Engineer: The target is a PBP domain-containing protein from Bacteriovoracales: MAIRYIITLFILLSLGAQAQTSYLVMSSTESSIDESIDLSDLRDIYLGNRIFWRNGDRIFPAHTTAKSNNITLFLKKVLYMSPRKYNKYWRRRLFSGKGHPPKELENDKNIIDYVKKTEGAIGLISQVPSTMDAGLFYFAPDNDGYGLKQIK

The starting design is a 64-residue minibinder: DIDGLPMTREERRILDRFYRAQDAYRRATYVGGVFAAEREYDEANAPYKPLRERLVALERELAQ

Predicted starting complex, target first:
């Protein structure tokens, strides 16, 4: 009886910990094939401070709208911004001609389709699909929260 | 490093134009003018991309 409750509680706590994780999807093309991306790179990319891959191609970042829970957690944990602060940051950069905000799409499928169609694209999704496209790389935050680990 | 490979004067001009376009685009993210910088980057990248592919292949061949 007590051992079963302990196992059940542990499983439920594990599921809750995964509910708001953001995953990264990117093309396995020459733009991204030899890139090693850590969280500081991801921050620079999504704030428009890094705009080129090593091969010289442009980076095209995308995410879902700020209404989704996974993007709000990414903004807080990786960019250290509320959604309001993030929107203000990009509004200022856009109006001063310093950059274009990341592309906003409605859902994970639209992000994945965009990354498949767009050389140099990188996207944030809420779940890795059960069938992973062979031409795409998927990454999760690692267990210590300092980096990204490729999902195979 | 492809910059050290032998190339014609025209090929050198293509590389140099591309590097200047990238630098201008990076600066535009700080000072403004990204729209114009994007246009110049796209124009410089068009001849650069096939040239880079050729030079990377040459570098790989010479390393063997």
């Amino acid at each position: 009886m007590a051992i079963r409750y302990i196992i059940t509680l542990f499983i439920l706590l594990s599921l809750g910990a995964q509910a708001q994780t953001s995953y990264l999807v990117m093309s396995s093309t020459e733009s991204s094939i030899d890139e090693s991306i850590d969280l500081s790179d991801l921050r620079d990319i999504y704030l428009g401070n890094r705009i080129f891959w090593r091969n010289g191609d442009r980076i095209f970042p995308a995410h879902t709208t700020a209404k989704s829970n996974n993007i709000t957690l990414f903004l807080k944990k990786v960019l250290y911004m509320s959604p309001r602060k993030y929107n203000k940051y990009w509004r200022r950069r856009l109006f001063s001609g310093k950059g274009h905000p990341p592309k906003e799409l409605e859902n994970d499928k639209n992000i994945i389709d965009y990354v498949k169609k767009t050389e140099g694209a990188i996207g944030l999704i809420s779940q890795v699909p059960s069938t992973m496209d062979a031409g795409l790389f998927y990454f999760a935050p690692d267990n210590d929260g300092y980096g990204l680990k490729q999902i195979k | 490093d492809i910059d050290g490979l032998p190339m014609t004067r025209e090929e050198r001009r293509i590389l140099d134009r591309f590097y200047r376009a990238q630098d201008a685009y990076r600066r535009a993210t700080y000072v403004g003018g990204v729209f114009a910088a994007e246009r110049e980057y796209d124009e410089a990248n068009a001849p650069y991309k096939p040239l880079r592919e050729r030079l990377v292949a040459l570098e790989r061949e010479l390393a063997q």

How does it sit?

Analyst: All structures and binding effects here are computed, not measured. Two binder helices lie against target loops. Binder Gln22, Tyr25, Arg26, Thr29 and Tyr41 cover the target's Ile51 and Phe52. Binder Gly33 and Val34 hydrogen-bond backbone to backbone with target Gly97, while binder Glu38 and Lys49 form salt bridges with target Arg58 and Asp57, respectively.

Engineer: Each step mutates the incumbent, the best binder so far. What about Phe18Asp with Arg52Leu?

Analyst: Predicted affinity decreases sharply. Phe18 and Arg52 normally rest on the target's Gly56 and Asn55. The variant has no reliable placement, so the cause is unclear.

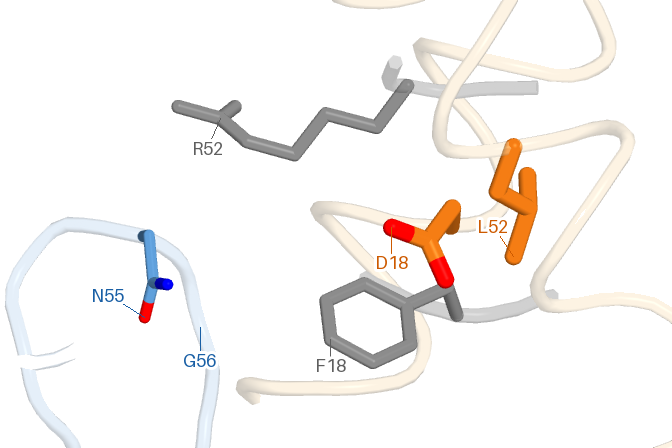
Arg52Leu and Phe18Asp overlaid on the earlier pose near Asn55 and Gly56, with old side chains gray, new ones orange and target residues blue. In every panel, a dashed line is a polar contact in that particular model; only those that persist from model to model count as bonds in the text.

Engineer: Gln22Met, Thr29Ile and Asn45Arg?

Analyst: These are predicted to strengthen binding, and the variant becomes the incumbent. Met22 extends the packing from target Phe52 to Gly56, and Ile29 from target Ile51 to Asn49. Position 45, previously unengaged, now forms salt bridges with target Asp57 and Glu119. Nonpolar coverage and charge pairing may both contribute.

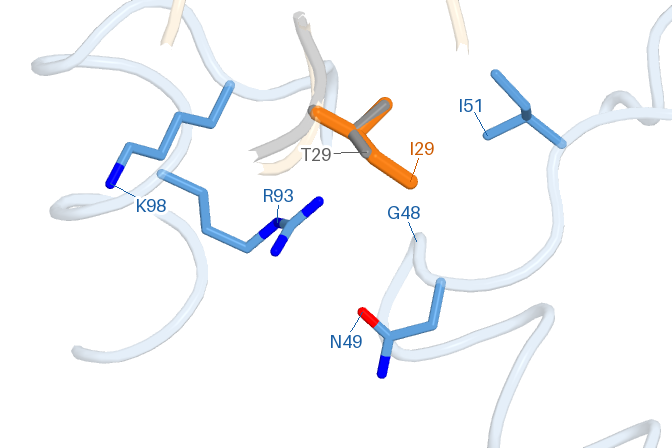
Thr29Ile beside target Asn49, Ile51 and Arg93.

Engineer: Ile29His and Lys49Glu?

Analyst: Computed binding goes down steeply. His29 gains a hydrogen bond to the target's Lys98 backbone but leaves its Asn49. Reversing the charge at binder position 49 removes a salt bridge to target Glu119 and may add repulsion.

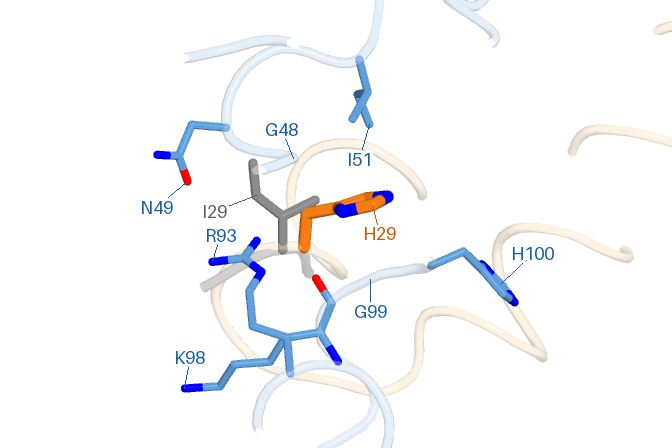
Ile29His near target Asn49, Ile51 and Lys98.

Engineer: Phe18Tyr, Arg26Lys and Gly32Ser?

Analyst: The trio is expected to reduce affinity greatly. Tyr18 and Ser32 hydrogen-bond to the target backbone at Gly56 and Ser96, and Lys26 still meets target Phe52. However, position 18 stops packing, and binder Tyr41 loses its hydrogen bond to target Arg58.

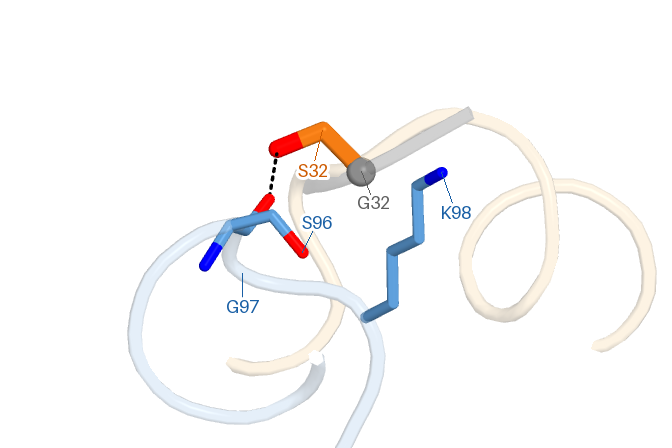
Gly32Ser beside target Ser96, Gly97 and Lys98.

Engineer: Met22Gln, Ile29Val and Arg45Lys?

Analyst: They are predicted to weaken binding substantially. Each shortens the binder's reach: Gln22 loses target Gly56, Val29 loses target Asn49, and Lys45 keeps target Asp57 but not Glu119.

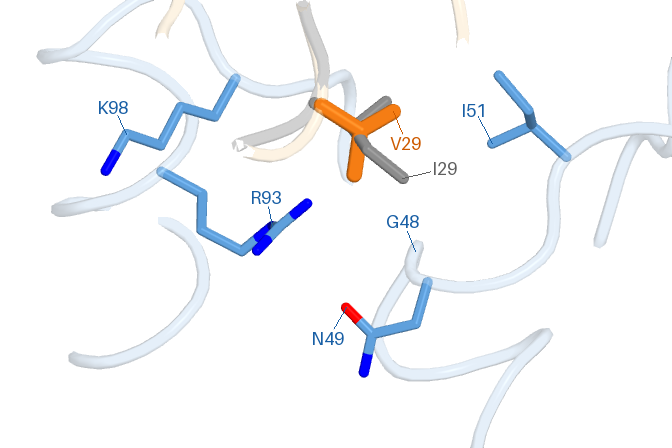
Ile29Val beside target Asn49 and Ile51.

Engineer: Arg26Gln, Ile29Thr and Val31Thr?

Analyst: Predicted affinity hardly moves, so the incumbent stays. Thr29 gives up packing on target Asn49, but Gln26 trades target Phe52 for a hydrogen bond to that asparagine's backbone, perhaps compensating. Position 31 only grazes target Lys98 either way.

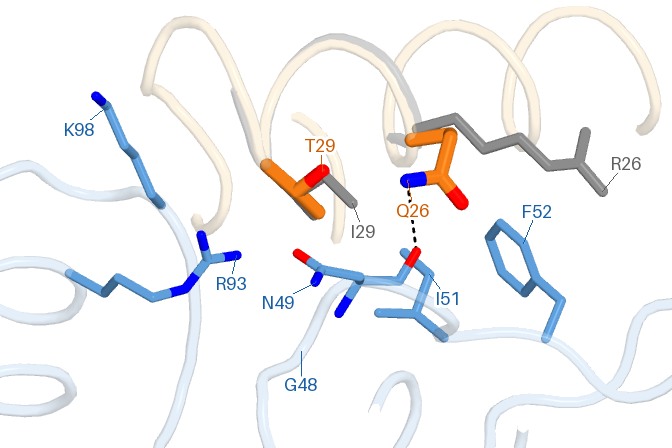
Ile29Thr and Arg26Gln near target Asn49, Ile51 and Phe52.

Engineer: Ile29Phe with Glu38Gln?

Analyst: Computed binding drops a long way. Phe29 leaves target Asn49 and reaches Gly48, Lys98 and Gly99. Neutral Gln38 loses the salt bridge to target Arg58 and the hydrogen bond to His100, which may outweigh the broader packing.

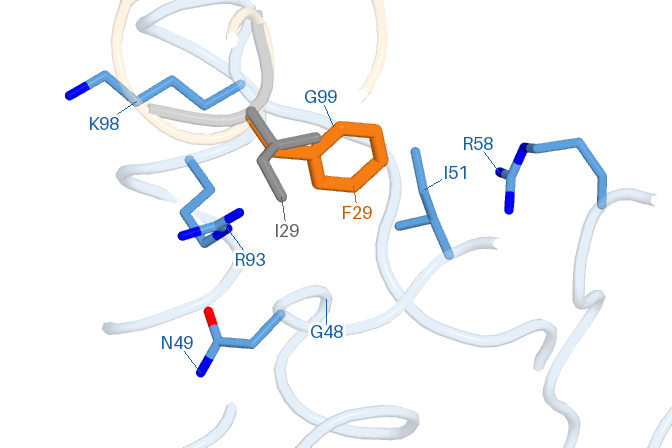
Ile29Phe near target Gly48, Ile51, Lys98 and Gly99.

Engineer: Met22Lys, Ala28Trp and Phe35Lys?

Analyst: These are predicted to impair binding severely, and no dependable pose emerges. Charges replace nonpolar side chains that lay on target Phe52 and His100, and tryptophan adds bulk near target Gly97. Any could be responsible.

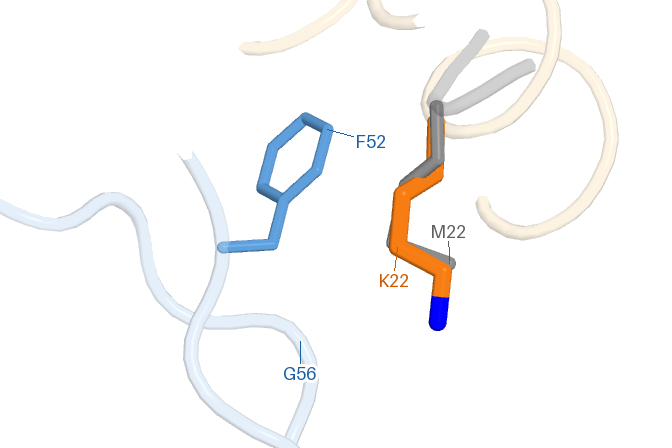
Met22Lys beside target Phe52 and Gly56.

Engineer: Val34Asn and Arg52Asn?

Analyst: Predicted affinity falls heavily, again without a trustworthy pose. Val34 had packed along the target's Gly97 to Gly99, and Arg52 had paired with target Glu30. Asparagine offers neither valine's nonpolar surface nor arginine's charge.

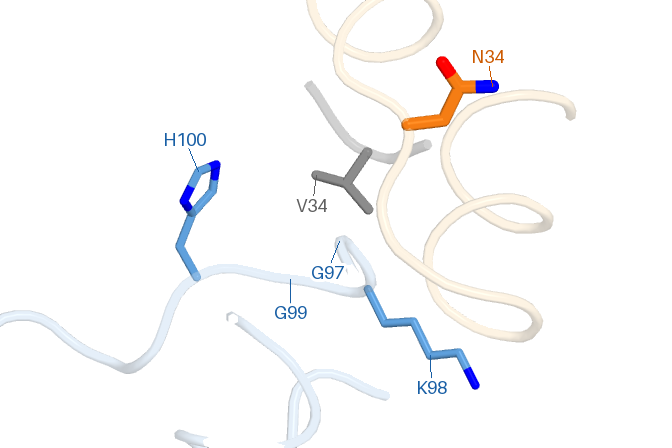
Val34Asn overlaid on the earlier pose near target Gly97, Lys98 and Gly99.

Engineer: Val34Met and Phe35Lys?

Analyst: The pair is expected to reduce affinity. Met34 keeps the backbone hydrogen bond to target Gly97 but stops packing against it, and Lys35 abandons target His100. Binder Ile29 also loses its backbone hydrogen bond with target Arg93.

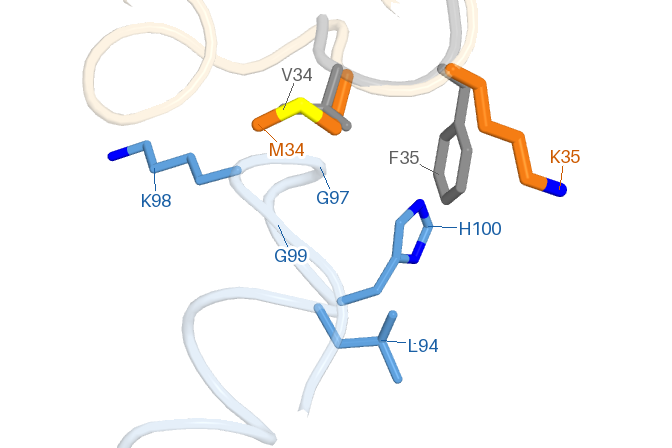
Val34Met and Phe35Lys near target Gly97 and His100.

Engineer: Ile29Leu and Tyr41Glu?

Analyst: Computed binding goes down markedly, and the pose shifts. Leu29 retains only target Ile51. Glu41 forms a salt bridge with target Arg58, but tyrosine's packing there and its hydrogen bonds to the target's Gly56 and Arg58 backbone disappear.

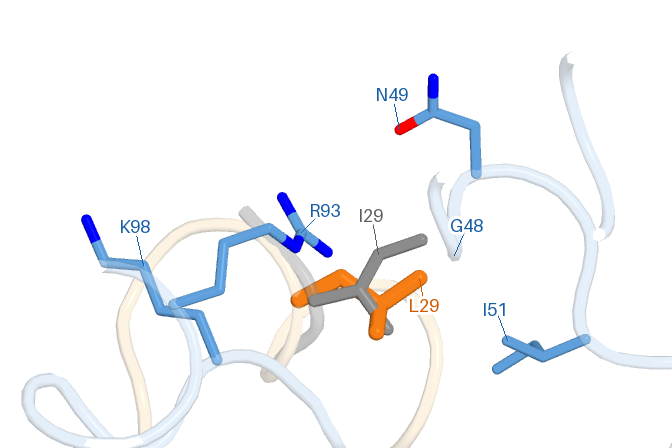
Ile29Leu near target Asn49, Ile51 and Arg93.

Engineer: Val31Ser and Lys49Arg?

Analyst: Predicted binding is essentially unchanged, and neither is kept. Position 31 remains peripheral, and Arg49 preserves the salt bridge to target Glu119, suggesting either positive side chain serves.

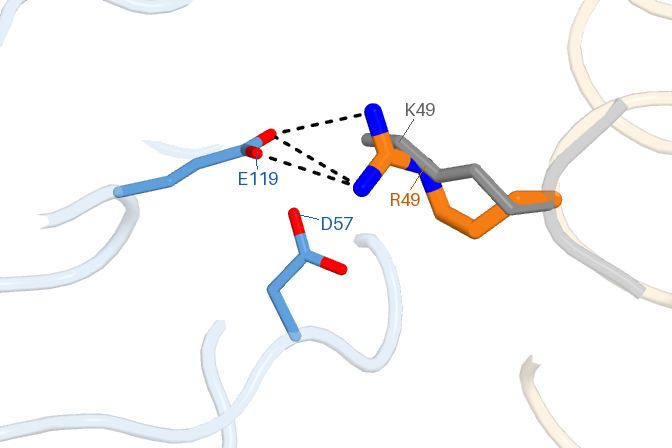
Lys49Arg near target Asp57 and Glu119.

Engineer: Val34Thr and Val56Asn?

Analyst: Computed binding stays level, leaving the incumbent in place. Threonine, branched like valine, keeps the packing and adds hydrogen bonds to the target's Gly97 and Gly99 backbone. Binder position 56 loses a faint touch on target Glu30, and binder Lys49 loses its salt bridge, possibly offsetting that gain.

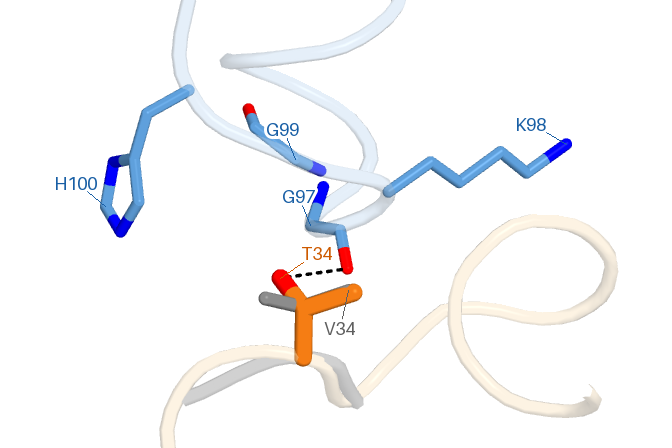
Val34Thr beside target Gly97, Lys98 and Gly99.

Engineer: Phe18Tyr with Val31Phe?

Analyst: This is predicted to weaken binding. Phe31 scarcely meets the target. Tyr18 again swaps packing on target Gly56 for a hydrogen bond, and binder Arg52 leaves target Asn55. Both tyrosine variants hint that phenylalanine fits better, though neither isolates it.

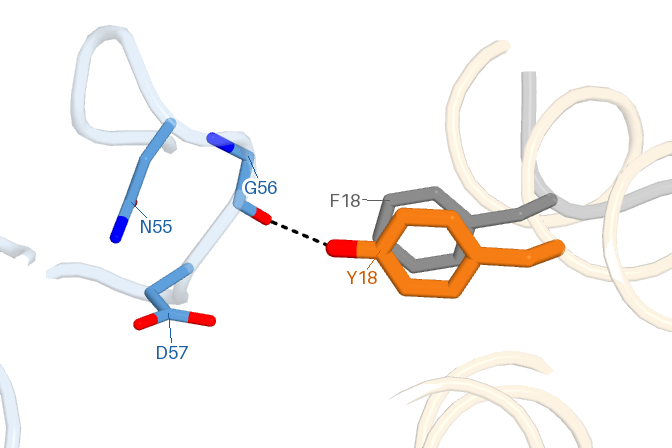
Phe18Tyr beside target Asn55 and Gly56.

Engineer: Ile29Gln and Tyr41His?

Analyst: Predicted affinity decreases considerably. Gln29 bonds to the target's Gly48 backbone but loses its Asn49 and Arg93 contacts. The smaller His41 still packs, yet neither it nor binder Tyr25 hydrogen-bonds to target Arg58 any longer. A new salt bridge from binder Asp42 to that arginine apparently cannot compensate.

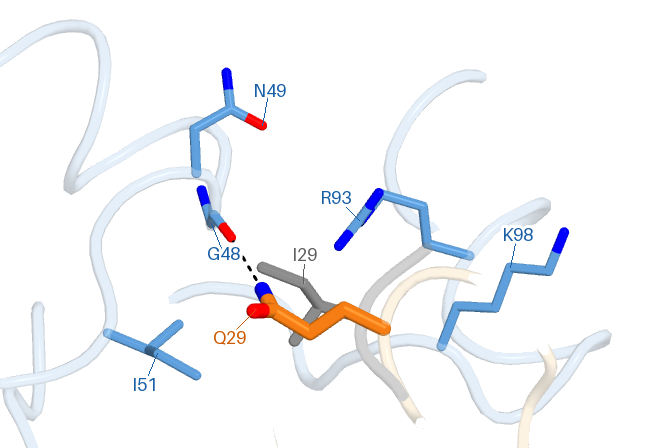
Ile29Gln near target Gly48, Asn49 and Ile51.

Engineer: Met22Ile and Glu38Leu?

Analyst: Expect a large reduction in affinity. Ile22 keeps methionine's partners. Leu38 packs on target Arg58 but cannot pair with its charge or hydrogen-bond to target His100, and binder Tyr25 loses Arg58 too. The missing acid is the likelier cause.

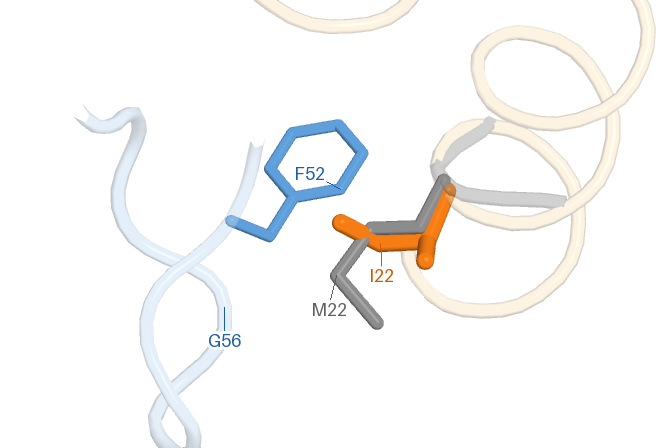
Met22Ile beside target Phe52 and Gly56.

Engineer: Gly4Ala and Ile29Thr?

Analyst: Computed binding goes down. Position 4 has no lasting target contact, so the likelier cause is Thr29 losing target Asn49, this time without binder Gln26 to engage it.

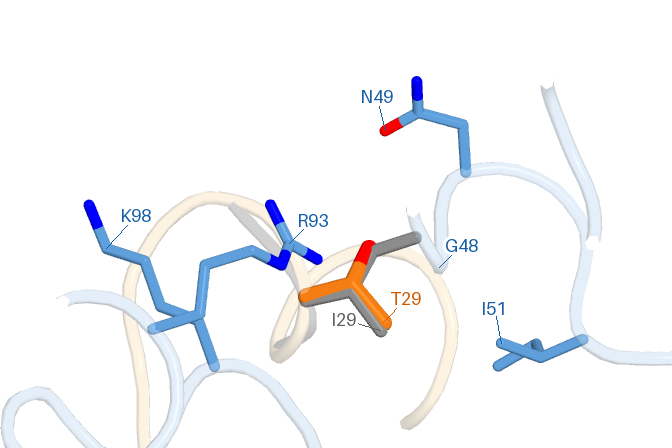
Ile29Thr near target Asn49 and Ile51.

Engineer: Ile29Phe, Phe35Gln and Val56Ile?

Analyst: They are predicted to impair binding strongly. Phe29 again trades target Asn49 for Gly48 and Gly99, while Ile56 only brushes target Glu30. Target His100 loses both the packing from binder position 35 and the hydrogen bond from binder Glu38.

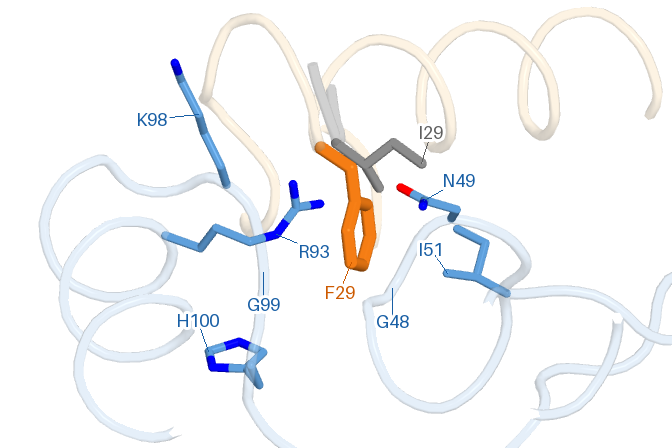
Ile29Phe near target Gly48, Ile51 and Gly99.

Engineer: Tyr19Arg and Tyr25Leu?

Analyst: The pair is expected to enhance affinity and becomes the incumbent. Position 19 makes no steady contact before or after. Leu25 still packs on target Ile51, Phe52 and Arg58, without tyrosine's hydrogen bond. Binder Glu38 gains packing on target Arg58 and His100, and binder Arg52 bonds to the target's Asn55 backbone. The smaller leucine may let its neighbours settle, but neither mutation is isolated.

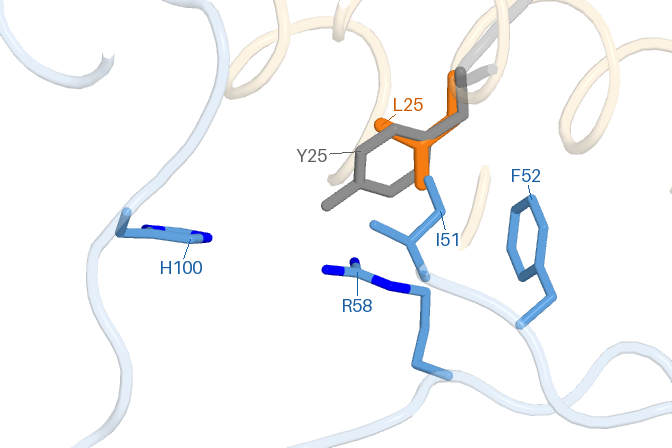
Tyr25Leu beside target Ile51, Phe52 and Arg58.

Engineer: Which design is best overall?

Analyst: That one, carrying Tyr19Arg, Gln22Met, Tyr25Leu, Thr29Ile and Asn45Arg. Its modelled interface is confident, and its predicted binding is far stronger than the start's.

Its sequence is: DIDGLPMTREERRILDRFRRAMDALRRAIYVGGVFAAEREYDEARAPYKPLRERLVALERELAQ

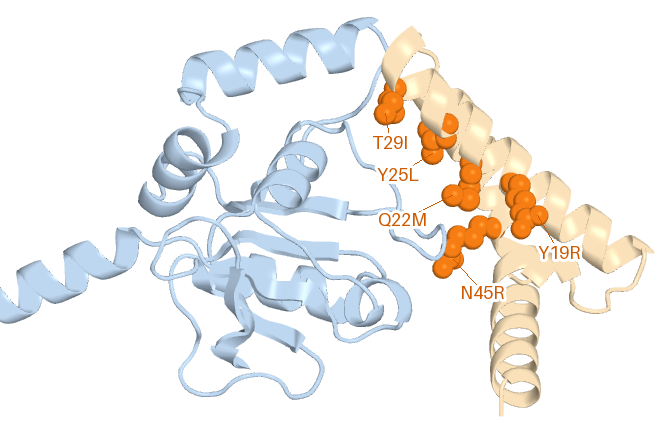
The final complex, with the target pale blue, the binder pale orange and side chains changed from the start as orange spheres.

Engineer: What does this target want from a binder?

Analyst: The predictions favor nonpolar cover over the target's Ile51, Phe52 and Gly56, supplied by binder Phe18, Met22, Leu25 and Ile29, with Tyr41 both packing and hydrogen-bonding to the target backbone. Along the target's Gly97 to His100 loop, they favor backbone pairing from binder Gly33 and a small branched residue at 34, valine or threonine, followed by Phe35.

They also favor complementary charges: binder Glu38 against target Arg58, and binder Arg45, Arg52 and lysine or arginine at 49 facing target Asp57 and Glu119.

Although most mutations come in groups, the predictions argue against removing those charges, enlarging position 29, replacing Phe35 or Tyr41, or assuming that a new hydrogen bond will repay lost packing.